# A nanobody at the surface of a YodL-like protein

The nanobody covers a patch of loops, helix and strand on a YodL-like protein from Bacillales, where aromatic and other nonpolar side chains lie among charged ones.

Target sequence, possibly one domain of the protein: MLKELTLPMLKQKDYDVTIFQTPEFRQKKGYKQVYRLPIKGASHEECLDHAFRSFNVPDRMPADFSGRFLSTGDIVFIDEGRRGQFYYQLKPGGWAQVNRVHIR

Starting nanobody: EVQLVESGGRLVRTGGSLRLSCAASGLTFSFVEMSWFRQAPGKEREVVADIEPGGGSTWHADFVKGRFTISRDNAKNTVYLQMNSLKPEDTAVYYCARKDPWSPSGLQHWGQGTQVTVSS

Folding the sequences together gives this model.
């Protein structure tokens, strides 16, 4: 008997996601918007997982994406409109929420 | 499944050199950011160096700049850490790591580590 736990609070929605990258890997400044897409998820954590997979698995990468594979130092922006704007930077140990000034 | 196997750790004298290797198994090695971490006794793991997917650009922590160099050979599915001018402070277990696109957010897949000991 195969069991999958399905929880009511795992409702999916489309997050408005923008990817920011610097010109060089792990550069500290000079972030530019390199792609924007909707990503389905039940939370920011799941949204970030899906974003990482979509930009680190060649078969899932959007055909018109021309940036580098999503890597340490890159920033994923999730725009929830009136509910807020959230910036997540990929660190060696995982995602960390950062302030908007990191992308200037 | 992905496996990472570090090798090359040994006892060396202060000022000496050593090259660590990390053999990776898996079909997507060239598409994956790779890193070296180290952990000294009683301390938390710390990142030493990163190399971007495909091997173009690298990054090194300030405490090893000019002494350590990360590189990769995608044909051999191997990442290297060349360590020069070794100091006793470099004594640690060294781990290679990759970010796994199929694991929960931010988790790294780790090898078992290789011991580096630097004596005076």
């Amino acid at each position: 008997m195969l069991k999958e736990l399905t929880l009511p609070m795992l409702k999916q929605k489309d997050y408005d996601v923008t990817i920011f990258q610097t010109p060089e890997f792990r550069q500290k400044k000079g972030y530019k918007q390199v792609y924007r897409l909707p990503i389905k998820g039940a939370s920011h954590e799941e949204c970030l997982d899906h974003a990482f997979r979509s930009f680190n698995v060649p078969d899932r990468m959007p055909a018109d994406f021309s940036g580098r594979f999503l890597s340490t130092g890159d920033i994923v922006f999730i725009d929830e409109g009136r509910r807020g704007q959230f910036y997540y930077q990929l660190k060696p140990g995982g995602w960390a929420q950062v302030n908007r000034v990191h992308i200037r | 499944e992905v496996q990472l196997v570090e090798s090359g750790g040994r006892l060396v004298r202060t000022g000496g050199s050593l090259r660590l290797s990390c053999a990776a198994s898996g079909l997507t090695f060239s598409f994956v950011e790779m890193s070296w971490f180290r952990q000294a006794p009683g301390k938390e793991r710390e990142v030493v160096a990163d190399i971007e997917p495909g091997g173009g650009s690298t990054w090194h922590a300030d405490f090893v700049k000019g002494r350590f160099t990360i590189s990769r050979d995608n044909a051999k599915n191997t990442v290297y850490l060349q360590m020069n001018s070794l100091k006793p402070e470099d004594t640690a277990v060294y781990y290679c790591a990759r970010k796994d696109p199929w694991s929960p957010s931010g988790l790294q897949h780790w090898g078992q580590g290789t011991q580096v000991t630097v004596s005076s």

The interfaces here are computer models, and every effect on binding is predicted from them, not measured. Numbering runs sequentially along each chain, without an antibody scheme. Each candidate is made from the working design, initially the starting nanobody, and compared with it.

## Contacts from the three CDRs

What does F31D/K99F, in CDR1 and CDR3, do?

This candidate is predicted to bind far more weakly and is dropped. Binder F31 lies against target P58 and F69, while binder K99 rests on target F52 and L90 and hydrogen-bonds to the backbone of target K91 and P92. Aspartate gives up a ring and phenylalanine an amine, but no reliable arrangement emerges to show which loss matters.

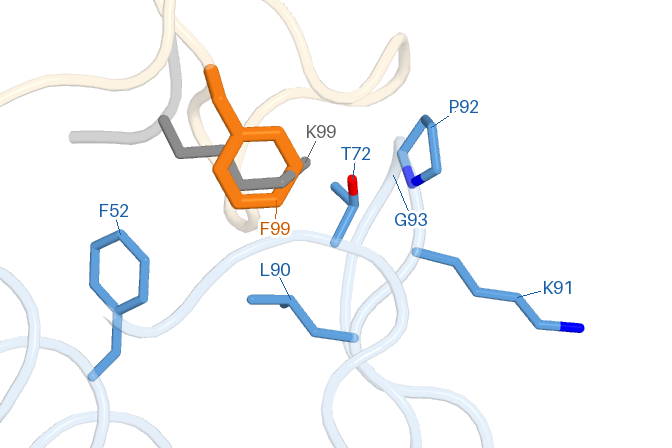
K99F near target F52, L90, K91 and P92, with the old side chain gray, the new one orange and target residues blue. Dashes in these pictures mark polar contacts in a single prediction; a bond that most other predictions lack is treated as absent in the text.

How does W59Q/S105Y fare?

Predicted binding is much weaker, so neither substitution stays. In CDR2, W59 leans on target R26; in CDR3, S105 hydrogen-bonds to target D49 and W95. The candidate cannot be placed with confidence. Removing a ring beside arginine could be costly, as could fitting tyrosine into a serine's space.

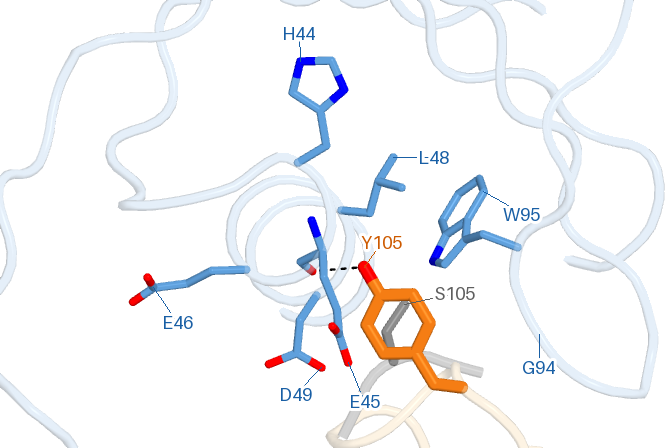
S105Y near target L48, D49 and W95.

What follows from K99W alone?

The nanobody is predicted to bind more weakly, and lysine stays. Tryptophan still meets target F52 and L90 and also touches K91, but the hydrogen bonds to the target's K91 and P92 backbone vanish, including that from binder Q108. Nonpolar contact apparently cannot replace an amine that donates to backbone carbonyls.

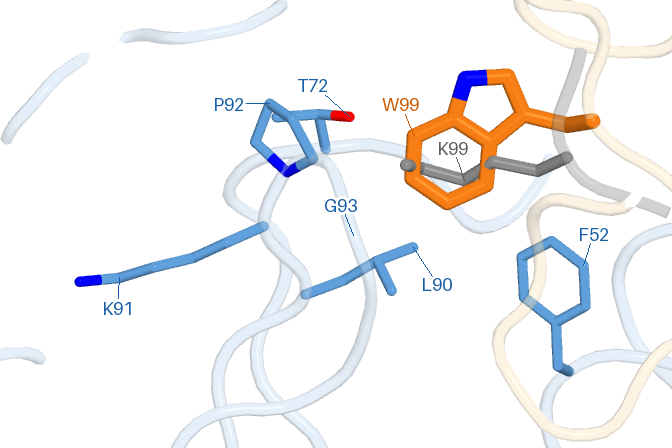
K99W among target F52, L90, K91 and P92.

What happens with W102S, farther along CDR3?

Weaker binding is predicted, leaving the working design unchanged. Binder W102 spreads across target R53, V57 and R60, a good setting for a broad ring that can lie against arginines. Serine probably covers too little of this patch, although its placement is uncertain.

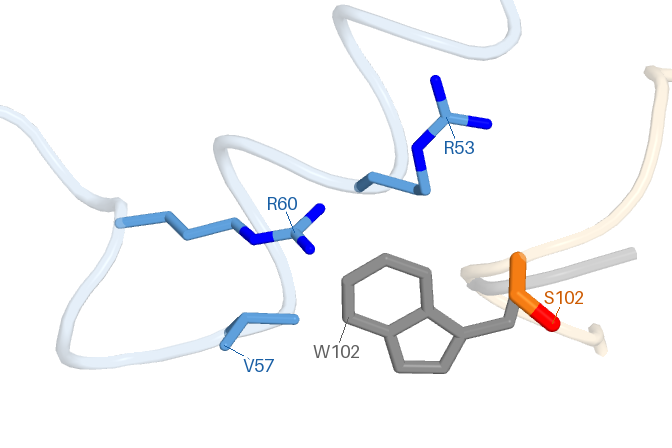
W102S beside target R53, V57 and R60.

How does E52A/S105N, in CDR2 and CDR3, compare?

It is predicted to bind more tightly and becomes the working design. Binder A52 keeps the glutamate's contact with target F25, and binder D50 now also packs against its salt-bridge partner, target R26. Binder N105 retains the hydrogen bond from its backbone to target D49 but loses serine's side-chain bonds to target D49 and W95. Removing a charge beside an aromatic ring may help, though neither substitution can be credited alone.

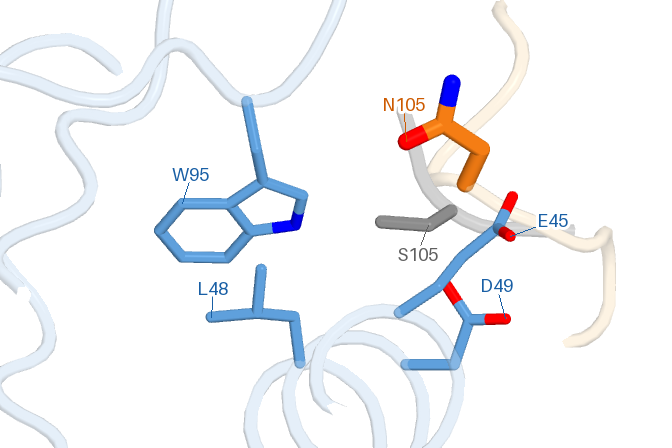
S105N near target L48, D49 and W95.

## Around target F52 and F69

What is the effect of F31Y/K99L?

The pair is predicted to bind far more weakly and is set aside. Tyrosine adds a hydroxyl to the ring that meets target P58 and F69. Leucine cannot make binder K99's hydrogen bonds, which now reach target T72 and the K91 backbone. That loss is a plausible cause, but the modelled complex is too uncertain to confirm it.

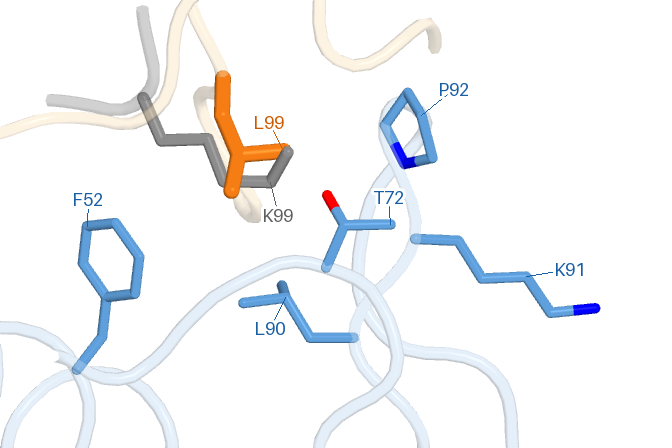
K99L near target F52, T72, L90 and K91.

What about the smaller side chains of D50S/K99A?

Much weaker binding is expected, and both original residues remain. Serine cannot form binder D50's salt bridge to target R26, and alanine lacks both lysine's amine and its reach across target F52, L90 and P92. No dependable bound structure results, and either loss could contribute.

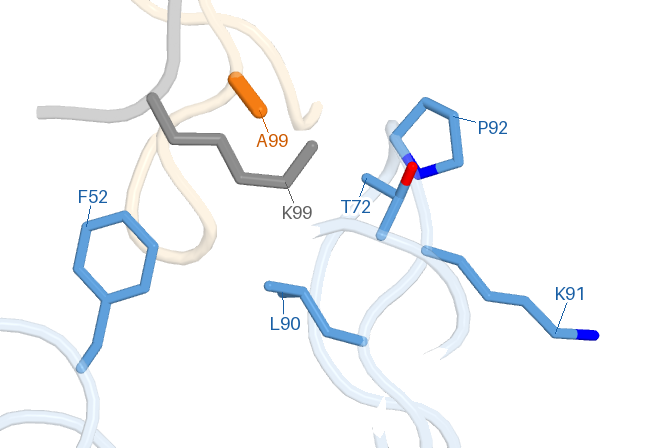
K99A facing target F52, T72, L90 and P92.

How does CDR3 respond to K99I/P101M?

This candidate is predicted to bind far more weakly and goes no further. Binder P101 sits against target F52 and V57, with its backbone hydrogen-bonded to target R53. Methionine may loosen a loop that proline stiffens, while isoleucine removes the amine at binder position 99. The new contacts cannot be established.

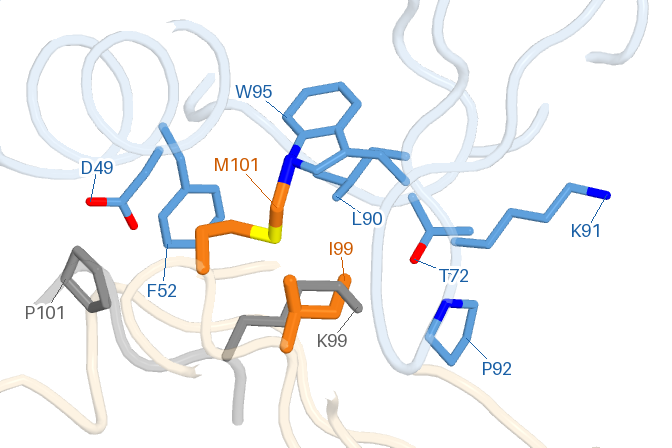
K99I/P101M near target D49, F52, L90 and W95.

Where does F31R/D100L lead?

Predicted binding is far weaker, so the working design stands. Arginine puts a positive charge where binder F31 meets nonpolar target P58 and F69. Binder D100 only grazes target F52, though it might help shape CDR3. With no trustworthy placement, the cause remains open.

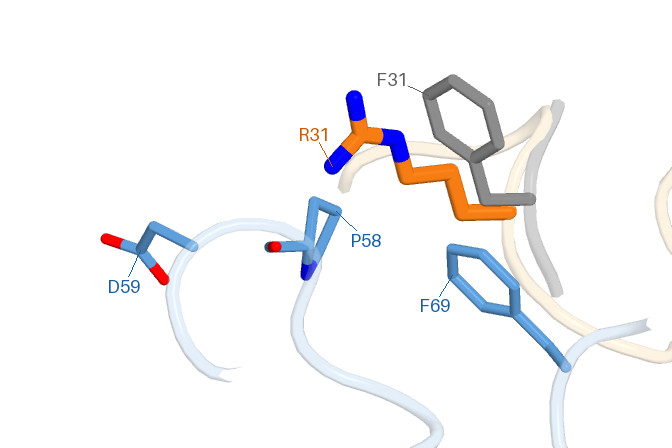
F31R, overlaid on the earlier design's pose, near target P58, D59 and F69.

## Beside target F25 and T72

What does E33Y/A52I, in CDR1 and CDR2, do?

It is predicted to bind much more weakly and is discarded. Binder E33 touches target F25 and hydrogen-bonds to both the backbone and side chain of target T72; binder A52 also touches F25. The larger replacements may crowd this spot and break those bonds, although their positions are unresolved.

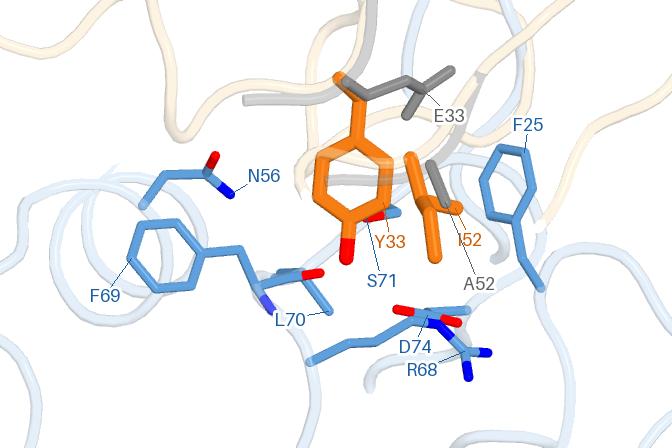
E33Y/A52I, overlaid on the earlier design's pose, near target F25, F69 and S71.

And E33W by itself?

Far weaker binding is predicted, and glutamate stays. No convincing complex forms in the model. This single substitution suggests that the site beside target T72 needs glutamate's hydrogen-bond acceptors, has little room for a large ring, or both.

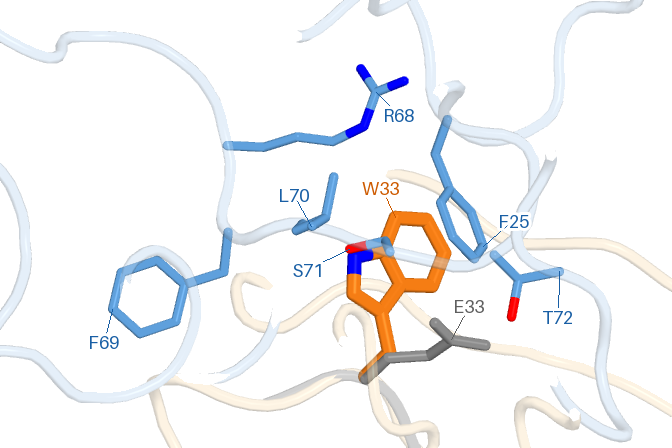
E33W, overlaid on the earlier design's pose, near target F25, S71 and T72.

## The far end of CDR3

What comes of L107E?

The candidate is predicted to bind more tightly and takes over as the working design. Neither leucine nor glutamate touches the target consistently. Elsewhere, binder D50 loses its packing against target R26, and binder K99 its hydrogen bond to target T72. The contacts do not explain the gain.

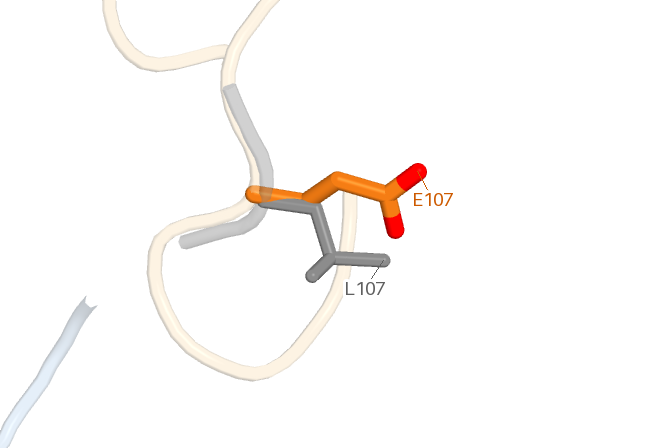
L107E, with no target residue near enough to be drawn.

How does W102D/Q108W turn out?

Binding is expected to be much weaker, and the pair is dropped. Aspartate might complement target R53 and R60 in charge, but it lacks tryptophan's broad face. At binder position 108, tryptophan replaces an amide that hydrogen-bonds to the backbone of target P92. The resulting geometry is uncertain, and the effects cannot be separated.

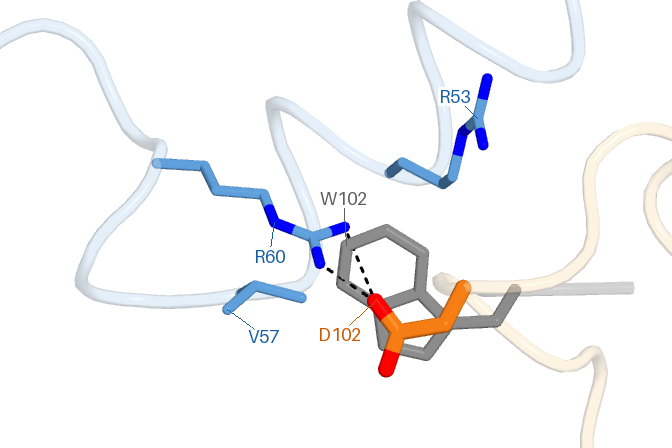
W102D beside target R53, V57 and R60.

## Across the target's loops

What results from F31D/P53G, in CDR1 and CDR2?

Tighter binding is predicted, and both substitutions join the working design. Binder F31 had rested on target F69, and binder P53 on target F25, F69 and S71. Now D31 merely brushes F69, and G53 brushes F69 and S71. Packing appears between binder D50 and target R26, binder W59 and target F25, and binder Q108 and target P92. However, P92 loses its contact with binder V47 and its hydrogen bond from Q108. Glycine may let CDR2 settle differently, but the credit belongs to the pair.

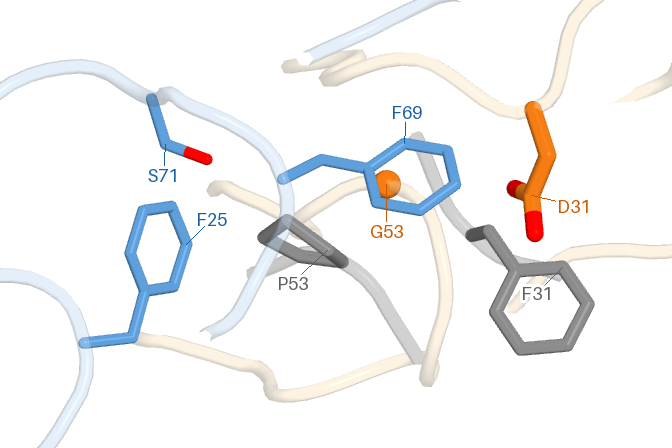
F31D/P53G near target F25, F69 and S71.

What does K99F do on its own?

It is predicted to bind far more weakly, so lysine remains. Phenylalanine touches target F52 and T72 but gives up target L90 and the backbone hydrogen bonds to K91 and P92. Binder F37 also loses contact with target P92, and binder P101 its packing against target R53 and N56. K99F could therefore account for the earlier F31D/K99F result.

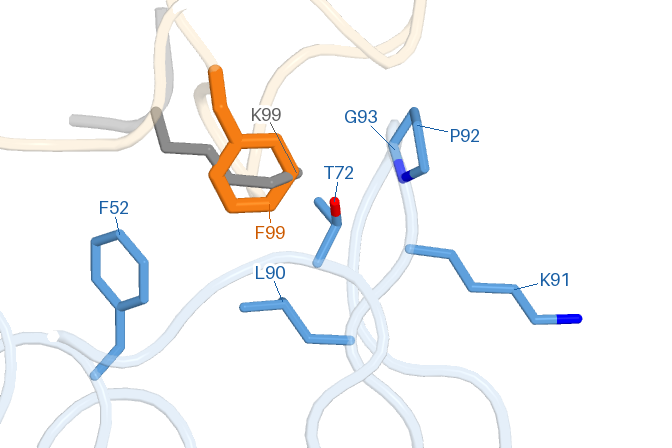
K99F among target F52, T72, L90 and P92.

How does S57I in CDR2 compare?

Predicted binding is about the same, and the working design keeps serine. Either side chain lies against target F25, and a new contact between binder F29 and target P58 brings no clear benefit. Extra nonpolar bulk seems tolerated here but unrewarded.

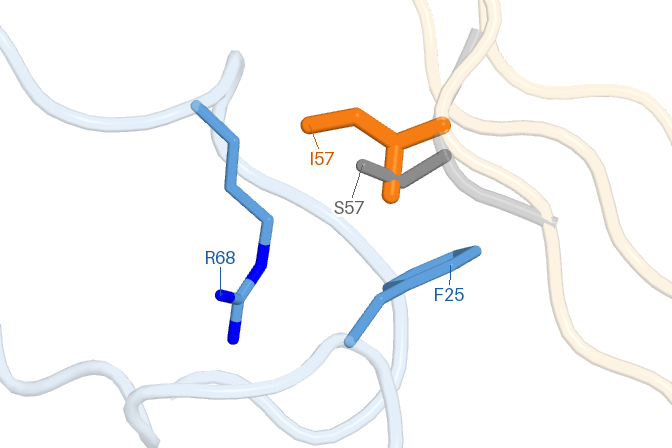
S57I near target F25 and R68.

## The whole interface

The best design carries F31D/E52A/P53G/S105N/L107E. It is predicted to bind far more tightly than the starting nanobody, with a confidently modelled interface.

Final sequence: EVQLVESGGRLVRTGGSLRLSCAASGLTFSDVEMSWFRQAPGKEREVVADIAGGGGSTWHADFVKGRFTISRDNAKNTVYLQMNSLKPEDTAVYYCARKDPWSPNGEQHWGQGTQVTVSS

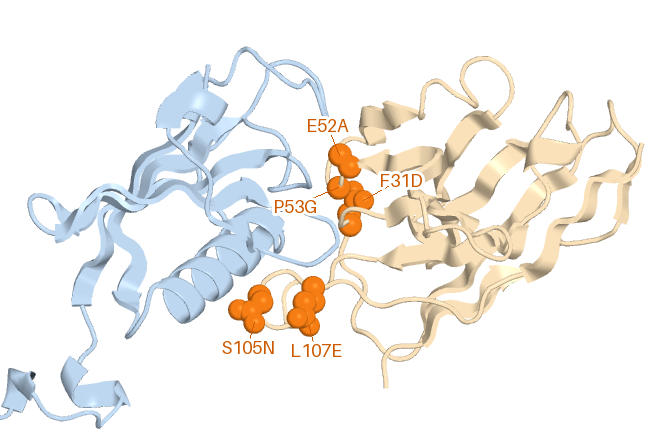
The final complex, with the target pale blue, the binder pale orange and the side chains that differ from the start as orange spheres.

The predictions most clearly favor lysine at binder position 99, with its chain against target F52 and L90 and its amine reaching the K91 and P92 backbone. They also favor glutamate at 33, hydrogen-bonded to target T72, and tryptophan at 102, against target R53.

Other preferences are less certain because they come from paired substitutions: binder D50 and W59 around target F25 and R26, small side chains at 52 and 53, proline at 101, and a compact polar residue at 105 beside target D49. Glutamate at 107 is favored without steady contact, and position 31 need not be aromatic.

The substitutions to avoid, according to the predictions, are nonpolar replacements for binder K99, bulky rings in place of E33, and small polar residues in place of W102.